Scientist: What surface of the target, ADP-ribose pyrophosphatase, does this nanobody cover?

The target sequence is: MPIKTPFVATDSIIECFDDNGNFNGIVLIKRGNRPYGTALPGGFVEIGERVEDACVREMKEETGLEVSLRHLLGVYSDPKRDPRFHTVSVVYISRASGFPKAGDDAKECALFHLSQIPWEDLVFDHEKILRDYLNYKENC

The starting nanobody is: EVQLVESGGGQVETGGSLRLSCQASGSSVSKYNVAWFRQRPGKEREFVATIVSWNDATTYGSSVKGRFTISRDNAKSTVYLQMNSLKPEDTAVYYCYAYNSRGKSWGQGTQVTVSS

Co-folded model of the target and the binder:
């Protein structure tokens, strides 16, 4: 029997800063596929790829931003977190200078102030992830 | 392809107000995230405000928060930037920027000059 494992994904909270170092907000995406709603940018880790590299690659692909990884927020592993498959997501807080651009062909992305997070429209377990992020940010 | 035309710039005294308009043609503004950027003399272009296409969430740069308001009128295919309590450091060329998964476009800019 071949070994079967969950898919490994990565997502990031991208903190966008201006040239003066002022924090402008985080990047969220509008999903073009099921489950529909608002989500963190992210995607699957490819075979032969380190998760750190996958995160940077996915952020560039989905948001146009070159990010630096600042902190590992956590590993999110509830077997039911993704209604499509069993996934495990490694979630980073990352930093970019600039403004998100058009993402890949299936997704819209935009900059959100933390007070404007659309909690009721979040998919997957991204509400939990963003609440953990807000708690982390308060205690730093 | 969406085309953007800014208007409403001009000269105003410190403490005054202006409303900038960004009118979209070739496509509805409702299909785009829209942002305002500005370029102050001798500075790089900087983020001012944005409004998200799918839920109208708004975000402001720290130097304008509380003074500027971005809004959208889909019937007129126009995004506005209401600028209140203007200061000399708000003097800049203001650019409208629209983007979505299909493309992006910049306006040509409109000059705002705030006198002492």
């Amino acid at each position: 029997m071949p070994i079967k494992t969950p898919f490994v994904a990565t997502d990031s909270i991208i903190e966008c800063f201006d040239d003066n170092g002022n924090f402008n907000g985080i990047v969220l995406i509008k999903r073009g596929n099921r489950p529909y709603g608002t989500a963190l940018p992210g995607g699957f880790v490819e075979i032969g790829e380190r998760v750190e590299d996958a995160c940077v690659r996915e952020m560039k692909e989905e948001t146009g931003l070159e990010v630096s990884l600042r902190h590992l927020l956590g590993v999110y592993s509830d077997p039911k977190r993704d209604p499509r498959f069993h996934t495990v997501s490694v979630v980073y807080i990352s930093r970019a200078s600039g403004f998100p651009k058009a993402g890949d062909d299936a997704k819209e992305c935009a900059l959100f102030h933390l007070s404007q997070i659309p909690w009721e429209d979040l998919v997957f377990d991204h509400e939990k992830i963003l609440r953990d992020y807000l708690n982390y940010k308060e205690n730093c | 392809e969406v085309q953007l035309v800014e208007s409403g710039g001009g000269q105003v005294e410190t403490g005054g107000s202006l409303r900038l308009s960004c009118q979209a043609s070739g496509s509805s503004v409702s299909k785009y995230n829209v942002a305002w950027f500005r370029q102050r003399p001798g500075k790089e272009r900087e983020f001012v405000a944005t409004i998200v296409s799918w839920n109208d969430a708004t975000t402001y740069g720290s130097s304008v928060k509380g003074r500027f308001t971005i809004s959208r009128d889909n019937a007129k295919s126009t995004v506005y930037l209401q600028m209140n309590s203007l200061k000399p450091e708000d003097t800049a060329v203001y650019y409208c920027y629209a983007y979505n998964s299909r493309g992006k476009s910049w306006g040509q800019g409109t000059q705002v000059t705030v006198s002492s």

Colleague: It covers a strand running from Cys109 to Phe112, parts of neighbouring strands, and loops bearing Phe99, Glu108, His113 and Gln116. Numbering is sequential along each chain, with no antibody scheme. All the structures and binding effects here come from computation, not measurement.

Scientist: What does the swap T58I do in CDR2?

Colleague: That mutant is predicted to bind more weakly, so Thr58 stays. Either residue hydrogen-bonds to the target's Gln116 through its backbone. The binder's Ser101 loses a hydrogen bond to target Glu108, but nothing at the swapped position clearly explains the drop.

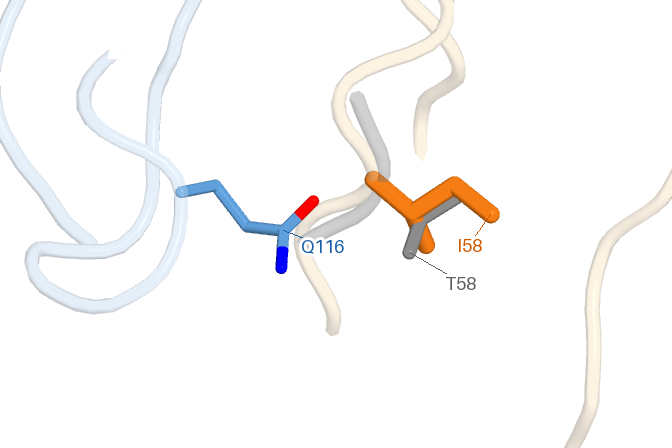
T58I beside target Gln116, with the old side chain gray, the new one orange and the target blue. Dashes in these pictures mark polar contacts in a single prediction; the text counts only contacts that most of the models share.

Scientist: And N33I, in CDR1?

Colleague: Predicted binding is about the same, and the swap is not kept. Asn33 hydrogen-bonds to the backbone of target Cys109, whereas isoleucine rests against target Ala110. The binder's Tyr99 also gains contact with target Ala102, while its Ser101 loses its hydrogen bonds to target Glu108. Nonpolar gains may offset polar losses.

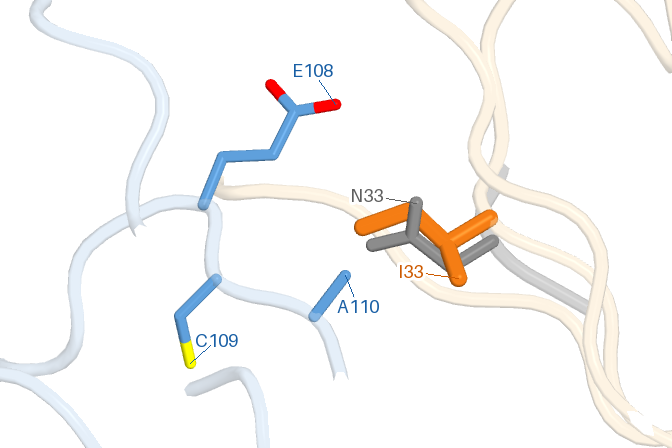
N33I with target Glu108, Cys109 and Ala110.

Scientist: What about V34T+N55V, across CDR1 and CDR2?

Colleague: This mutant is predicted to bind more tightly and becomes the best design so far. Position 34 makes no lasting target contact with either residue. Val55 keeps the asparagine's contact with target Phe112 and adds Pro118. A nonpolar side chain plausibly suits those rings, though the swaps come together and neither can take sole credit.

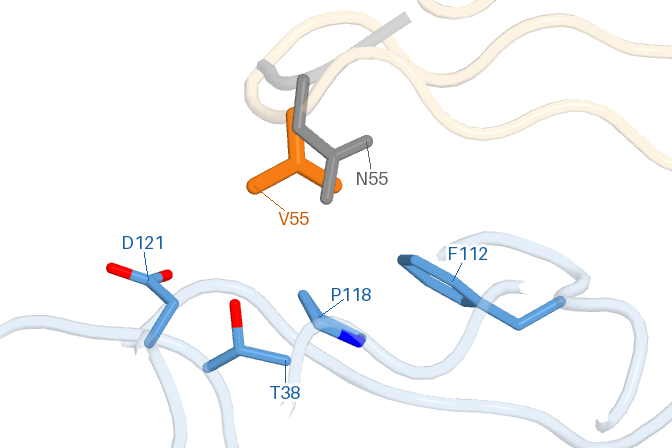
N55V with target Thr38, Phe112, Pro118 and Asp121.

Scientist: Building on that, how does T50F+V52L fare in CDR2?

Colleague: By the model, it is about as likely to bind, so neither swap is carried forward. Leu52 lies against target Ala110 and Phe112, as valine does, while position 50 leaves target Phe99 for Ala110 and Leu111. Hydrogen bonds shift too: the binder's Tyr60 gains a backbone bond to target His113, for example, while its Thr59 loses one to that residue. It looks like an even trade.

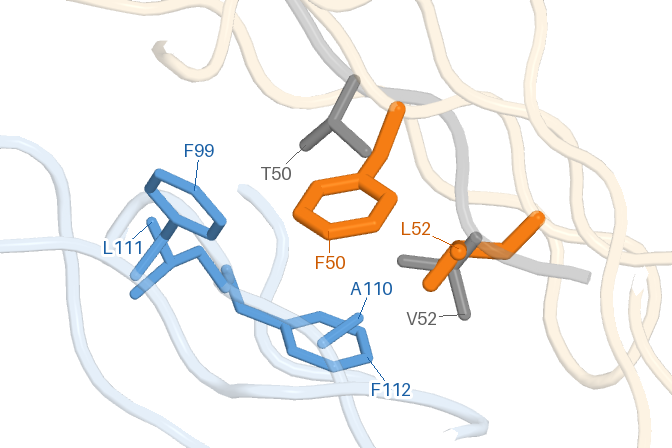
T50F+V52L with target Phe99, Ala110, Leu111 and Phe112.

Scientist: What happens with T59Y, also in CDR2?

Colleague: It is predicted to bind far more weakly, and Thr59 stays. Threonine hydrogen-bonds to the backbone of target Leu111 and His113. Tyrosine still touches both, but bonds to the backbone of target Asn24 instead. The binder's Phe47 loses contact with target Asn24 and Leu111, and its Thr58 loses the bond to Gln116. The long ring seems to carry the hydroxyl past its original partners and disturb its neighbours.

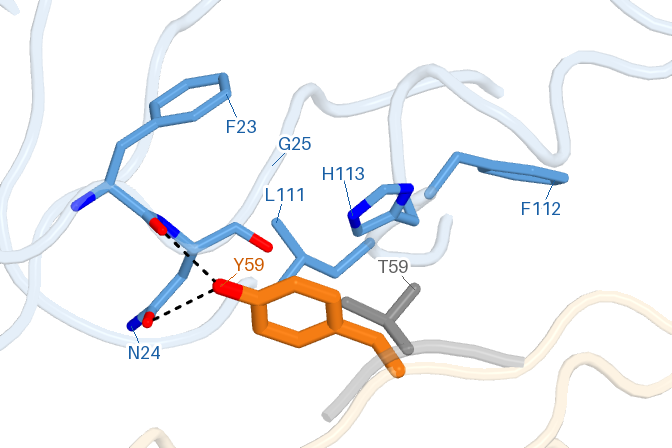
T59Y with target residues including Asn24, Leu111 and His113.

Scientist: And V52F+W54Y, in the same loop?

Colleague: The model makes this mutant much less likely to bind, so it is set aside. Trp54 lies against target Leu28, Ile29, Lys30, Glu108, Cys109, Ala110 and Phe112, and hydrogen-bonds to Thr38. In the mutant the nanobody sits differently: Tyr54 has no stable contact, and Phe52 meets target Asn24 and Leu111 through His113. Losing the broad indole, adding bulk at 52, or both could be responsible.

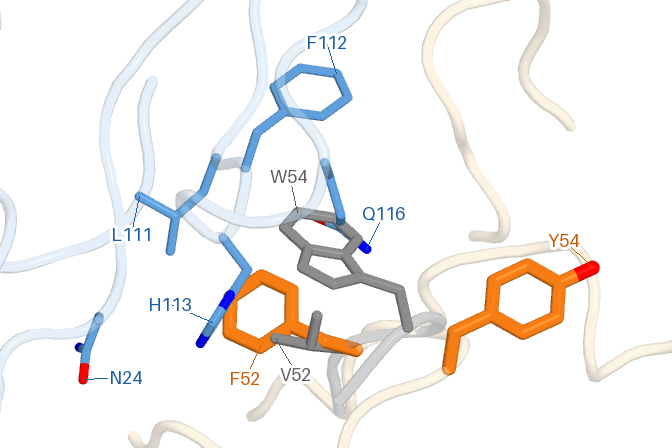
V52F+W54Y, with the old binder laid onto the new pose, near target Asn24, Leu111, Phe112, His113 and Gln116.

Scientist: How about D56P, in CDR2?

Colleague: It is predicted to bind more tightly and joins the best design so far. Aspartate and proline both merely graze target Gln116, so the contacts don't explain the gain. Proline restricts the backbone and might steady the loop carrying the binder's Trp54 and Val55.

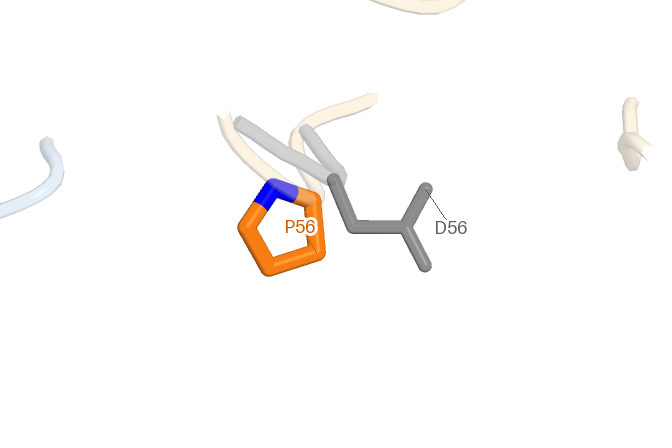
D56P, with no target residue close enough to be drawn.

Scientist: What comes of T50W+S101Y, in CDR2 and CDR3?

Colleague: The pair is predicted to bind much more weakly and is dropped. Trp50 keeps threonine's contact with target Phe99 and adds Pro100, Ala110 and Leu111. Tyr101 leans on target Glu108, where serine makes a backbone hydrogen bond. Meanwhile the binder's Tyr97 and Tyr99 both come away from target Phe99, and its Thr58 loses the bond to Gln116. One or both large rings may gain contacts by displacing more useful ones.

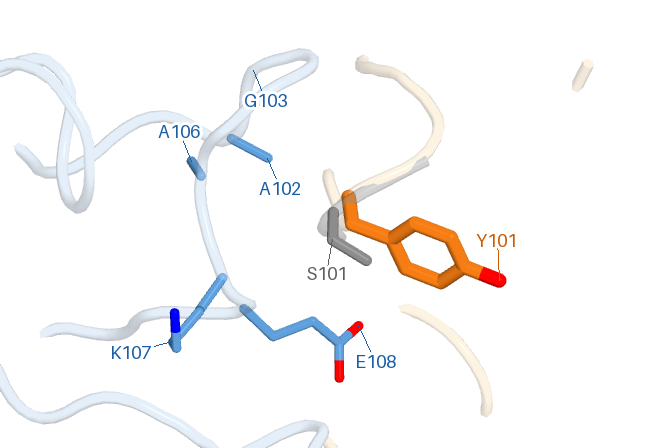
S101Y with target residues including Ala102, Ala106 and Glu108.

Scientist: And N33T+K104S, in CDR1 and CDR3?

Colleague: This one is more likely to bind, by the model, and both swaps are kept. Thr33 gives up asparagine's hydrogen bonds to target Glu108 and the Cys109 backbone, only brushing Glu108 and Ala110. Lys104 has no steady partner, and Ser104 just reaches target Ala102. The binder's Ala35 gains contact with target Phe99. Perhaps shorter side chains let this face settle closer, but their effects can't be separated.

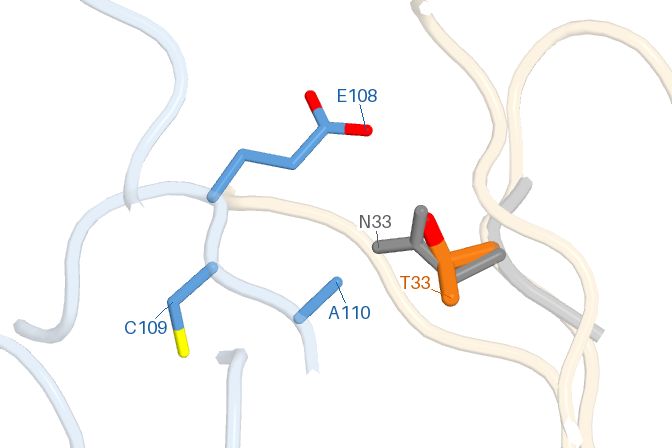
N33T with target Glu108, Cys109 and Ala110.

Scientist: What does A35Q+Y99F do in those same loops?

Colleague: It is predicted to bind far more weakly, so Ala35 and Tyr99 remain. Both touch the target's Phe99, and neither replacement does. Binder position 99 still meets target Ala102, but loses its hydrogen bond to the Cys109 backbone, as expected on removing the hydroxyl. The binder's Thr50 also leaves target Phe99, and its Lys65 loses a bond to His113. Glutamine may fit poorly beside the target's ring, though either swap could cause the drop.

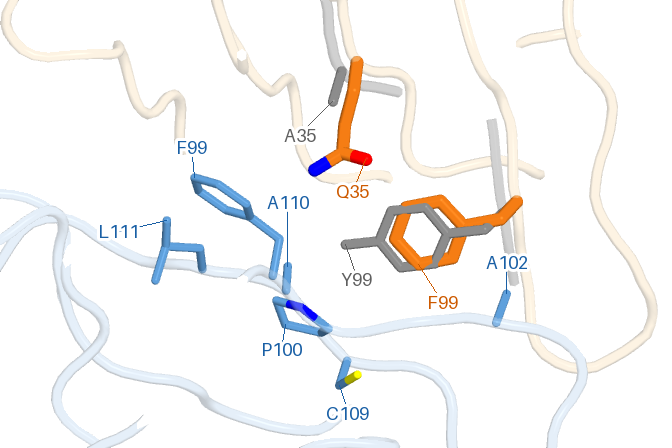
A35Q+Y99F with target residues including Phe99, Ala102 and Cys109.

Scientist: What about T33H, in CDR1?

Colleague: Binding is much less likely, by the model, and Thr33 stays. Histidine presses against target Glu108 and hydrogen-bonds to it, where threonine hardly touches. Despite some other new contacts, the binder's Ser53 loses its bond to Glu108, its Tyr99 loses the bond to Cys109, and its Ala35 leaves target Phe99. Since asparagine and isoleucine fare alike here, the trouble may be the ring's bulk more than its polarity.

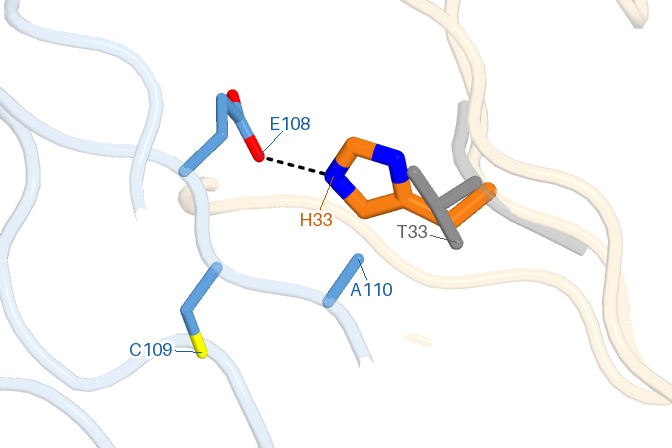
T33H with target Glu108, Cys109 and Ala110.

Scientist: How does T59R+N100L fare, in CDR2 and CDR3?

Colleague: That mutant is predicted to bind much more weakly and is not kept. Like tyrosine, Arg59 trades the bonds to the backbone of target Leu111 and His113 for one to Asn24. Leu100 loses asparagine's contact with target Glu108 and only skims Ala102 and Gly103. The binder's Ala35 and Thr50 lose target Phe99, and its Phe47 loses Leu111. The resemblance to T59Y suggests that long side chains fit badly at 59, though Leu100 may contribute.

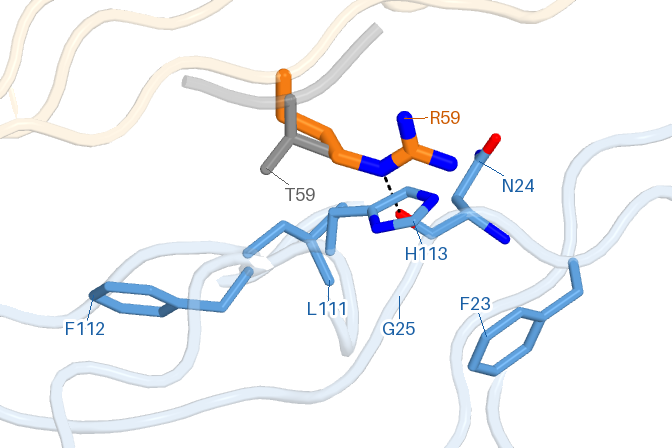
T59R with target residues including Asn24, Leu111 and His113.

Scientist: And K31G, in CDR1?

Colleague: Predicted binding is essentially unchanged, and Lys31 is retained. Either residue makes only glancing contact with target Glu108, so the lysine's positive charge apparently gains little from that acid.

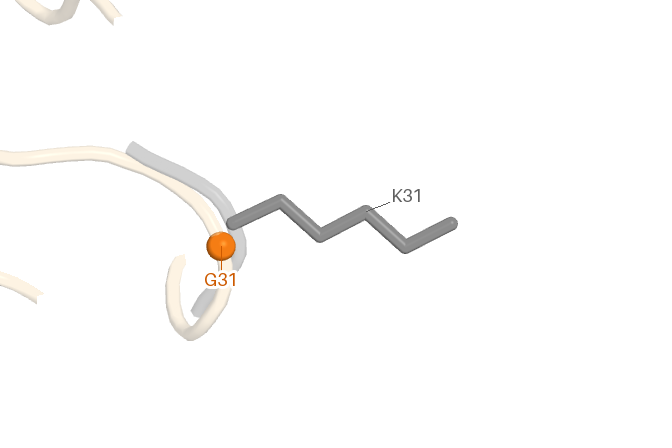
K31G, with no target residue near enough to be shown.

Scientist: What happens with S101R+S104R, in CDR3?

Colleague: The model finds it about as likely to bind, so both serines stay. Position 101 remains loosely in touch with the target loop around Ala106 and Glu108. Where Ser104 grazes target Ala102, Arg104 lies against target Lys101, bringing positive charges together. Repulsion may cancel the added contact.

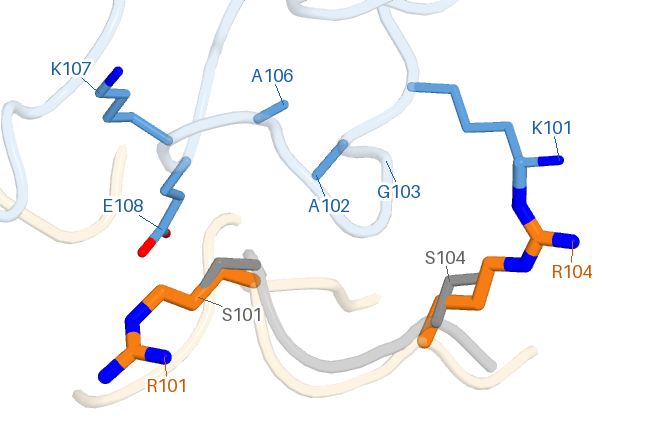
S101R+S104R with target residues including Lys101, Ala102, Ala106 and Glu108.

Scientist: What does S53E do, in CDR2?

Colleague: It leaves predicted binding about level and is not adopted. Serine's hydrogen bond to target Glu108 gives way to a salt bridge with target Lys30, and the binder's Ser101 gains a backbone bond to Glu108. The charge pair may only repay the lost bond and the cost of shedding water.

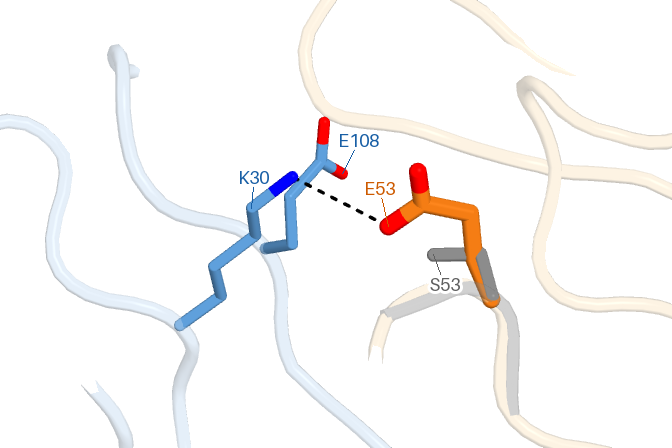
S53E with target Lys30 and Glu108.

Scientist: Which design is best overall?

Colleague: The one carrying N33T+V34T+N55V+D56P+K104S. It is predicted to bind far more tightly than the starting nanobody, with a confidently modelled interface.

Its sequence is: EVQLVESGGGQVETGGSLRLSCQASGSSVSKYTTAWFRQRPGKEREFVATIVSWVPATTYGSSVKGRFTISRDNAKSTVYLQMNSLKPEDTAVYYCYAYNSRGSSWGQGTQVTVSS

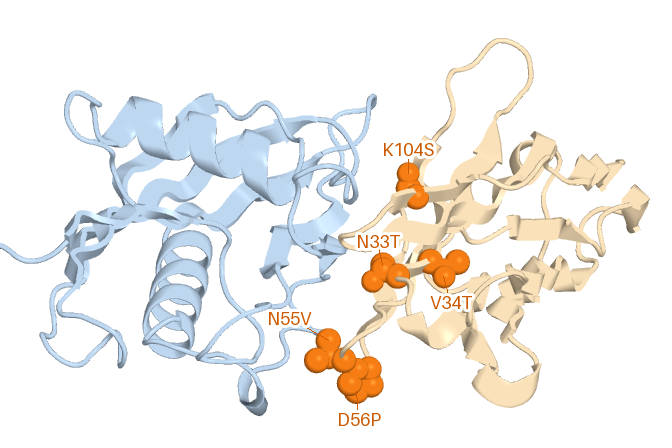
The whole final complex, with the target pale blue, the binder pale orange and the side chains that differ from the start as orange spheres.

Scientist: So what does this target want from a binder?

Colleague: The predictions favor nonpolar cover for the target's Phe99 and Phe112. The binder's Ala35, Thr50, Tyr97 and Tyr99, with framework Phe37 and Phe47, gather around the first. Its Val52, Trp54, Val55 and Ala57 cover the second, with the broad tryptophan also reaching the strand at target Ile29. They also favor hydroxyls placed to meet the target's backbone: a short Thr59 for Leu111 and His113, and Tyr99 for Cys109. At the margins they prefer proline at binder position 56 and, taken together, small residues at 33 and 104.

They disfavor long side chains at 59, histidine at 33, isoleucine at 58, and combinations that uncover target Phe99 or give up the contacts of the binder's Trp54. Added charges at 53, 101 and 104 bring no predicted gain. Here, a new contact has to be weighed against the ones it displaces.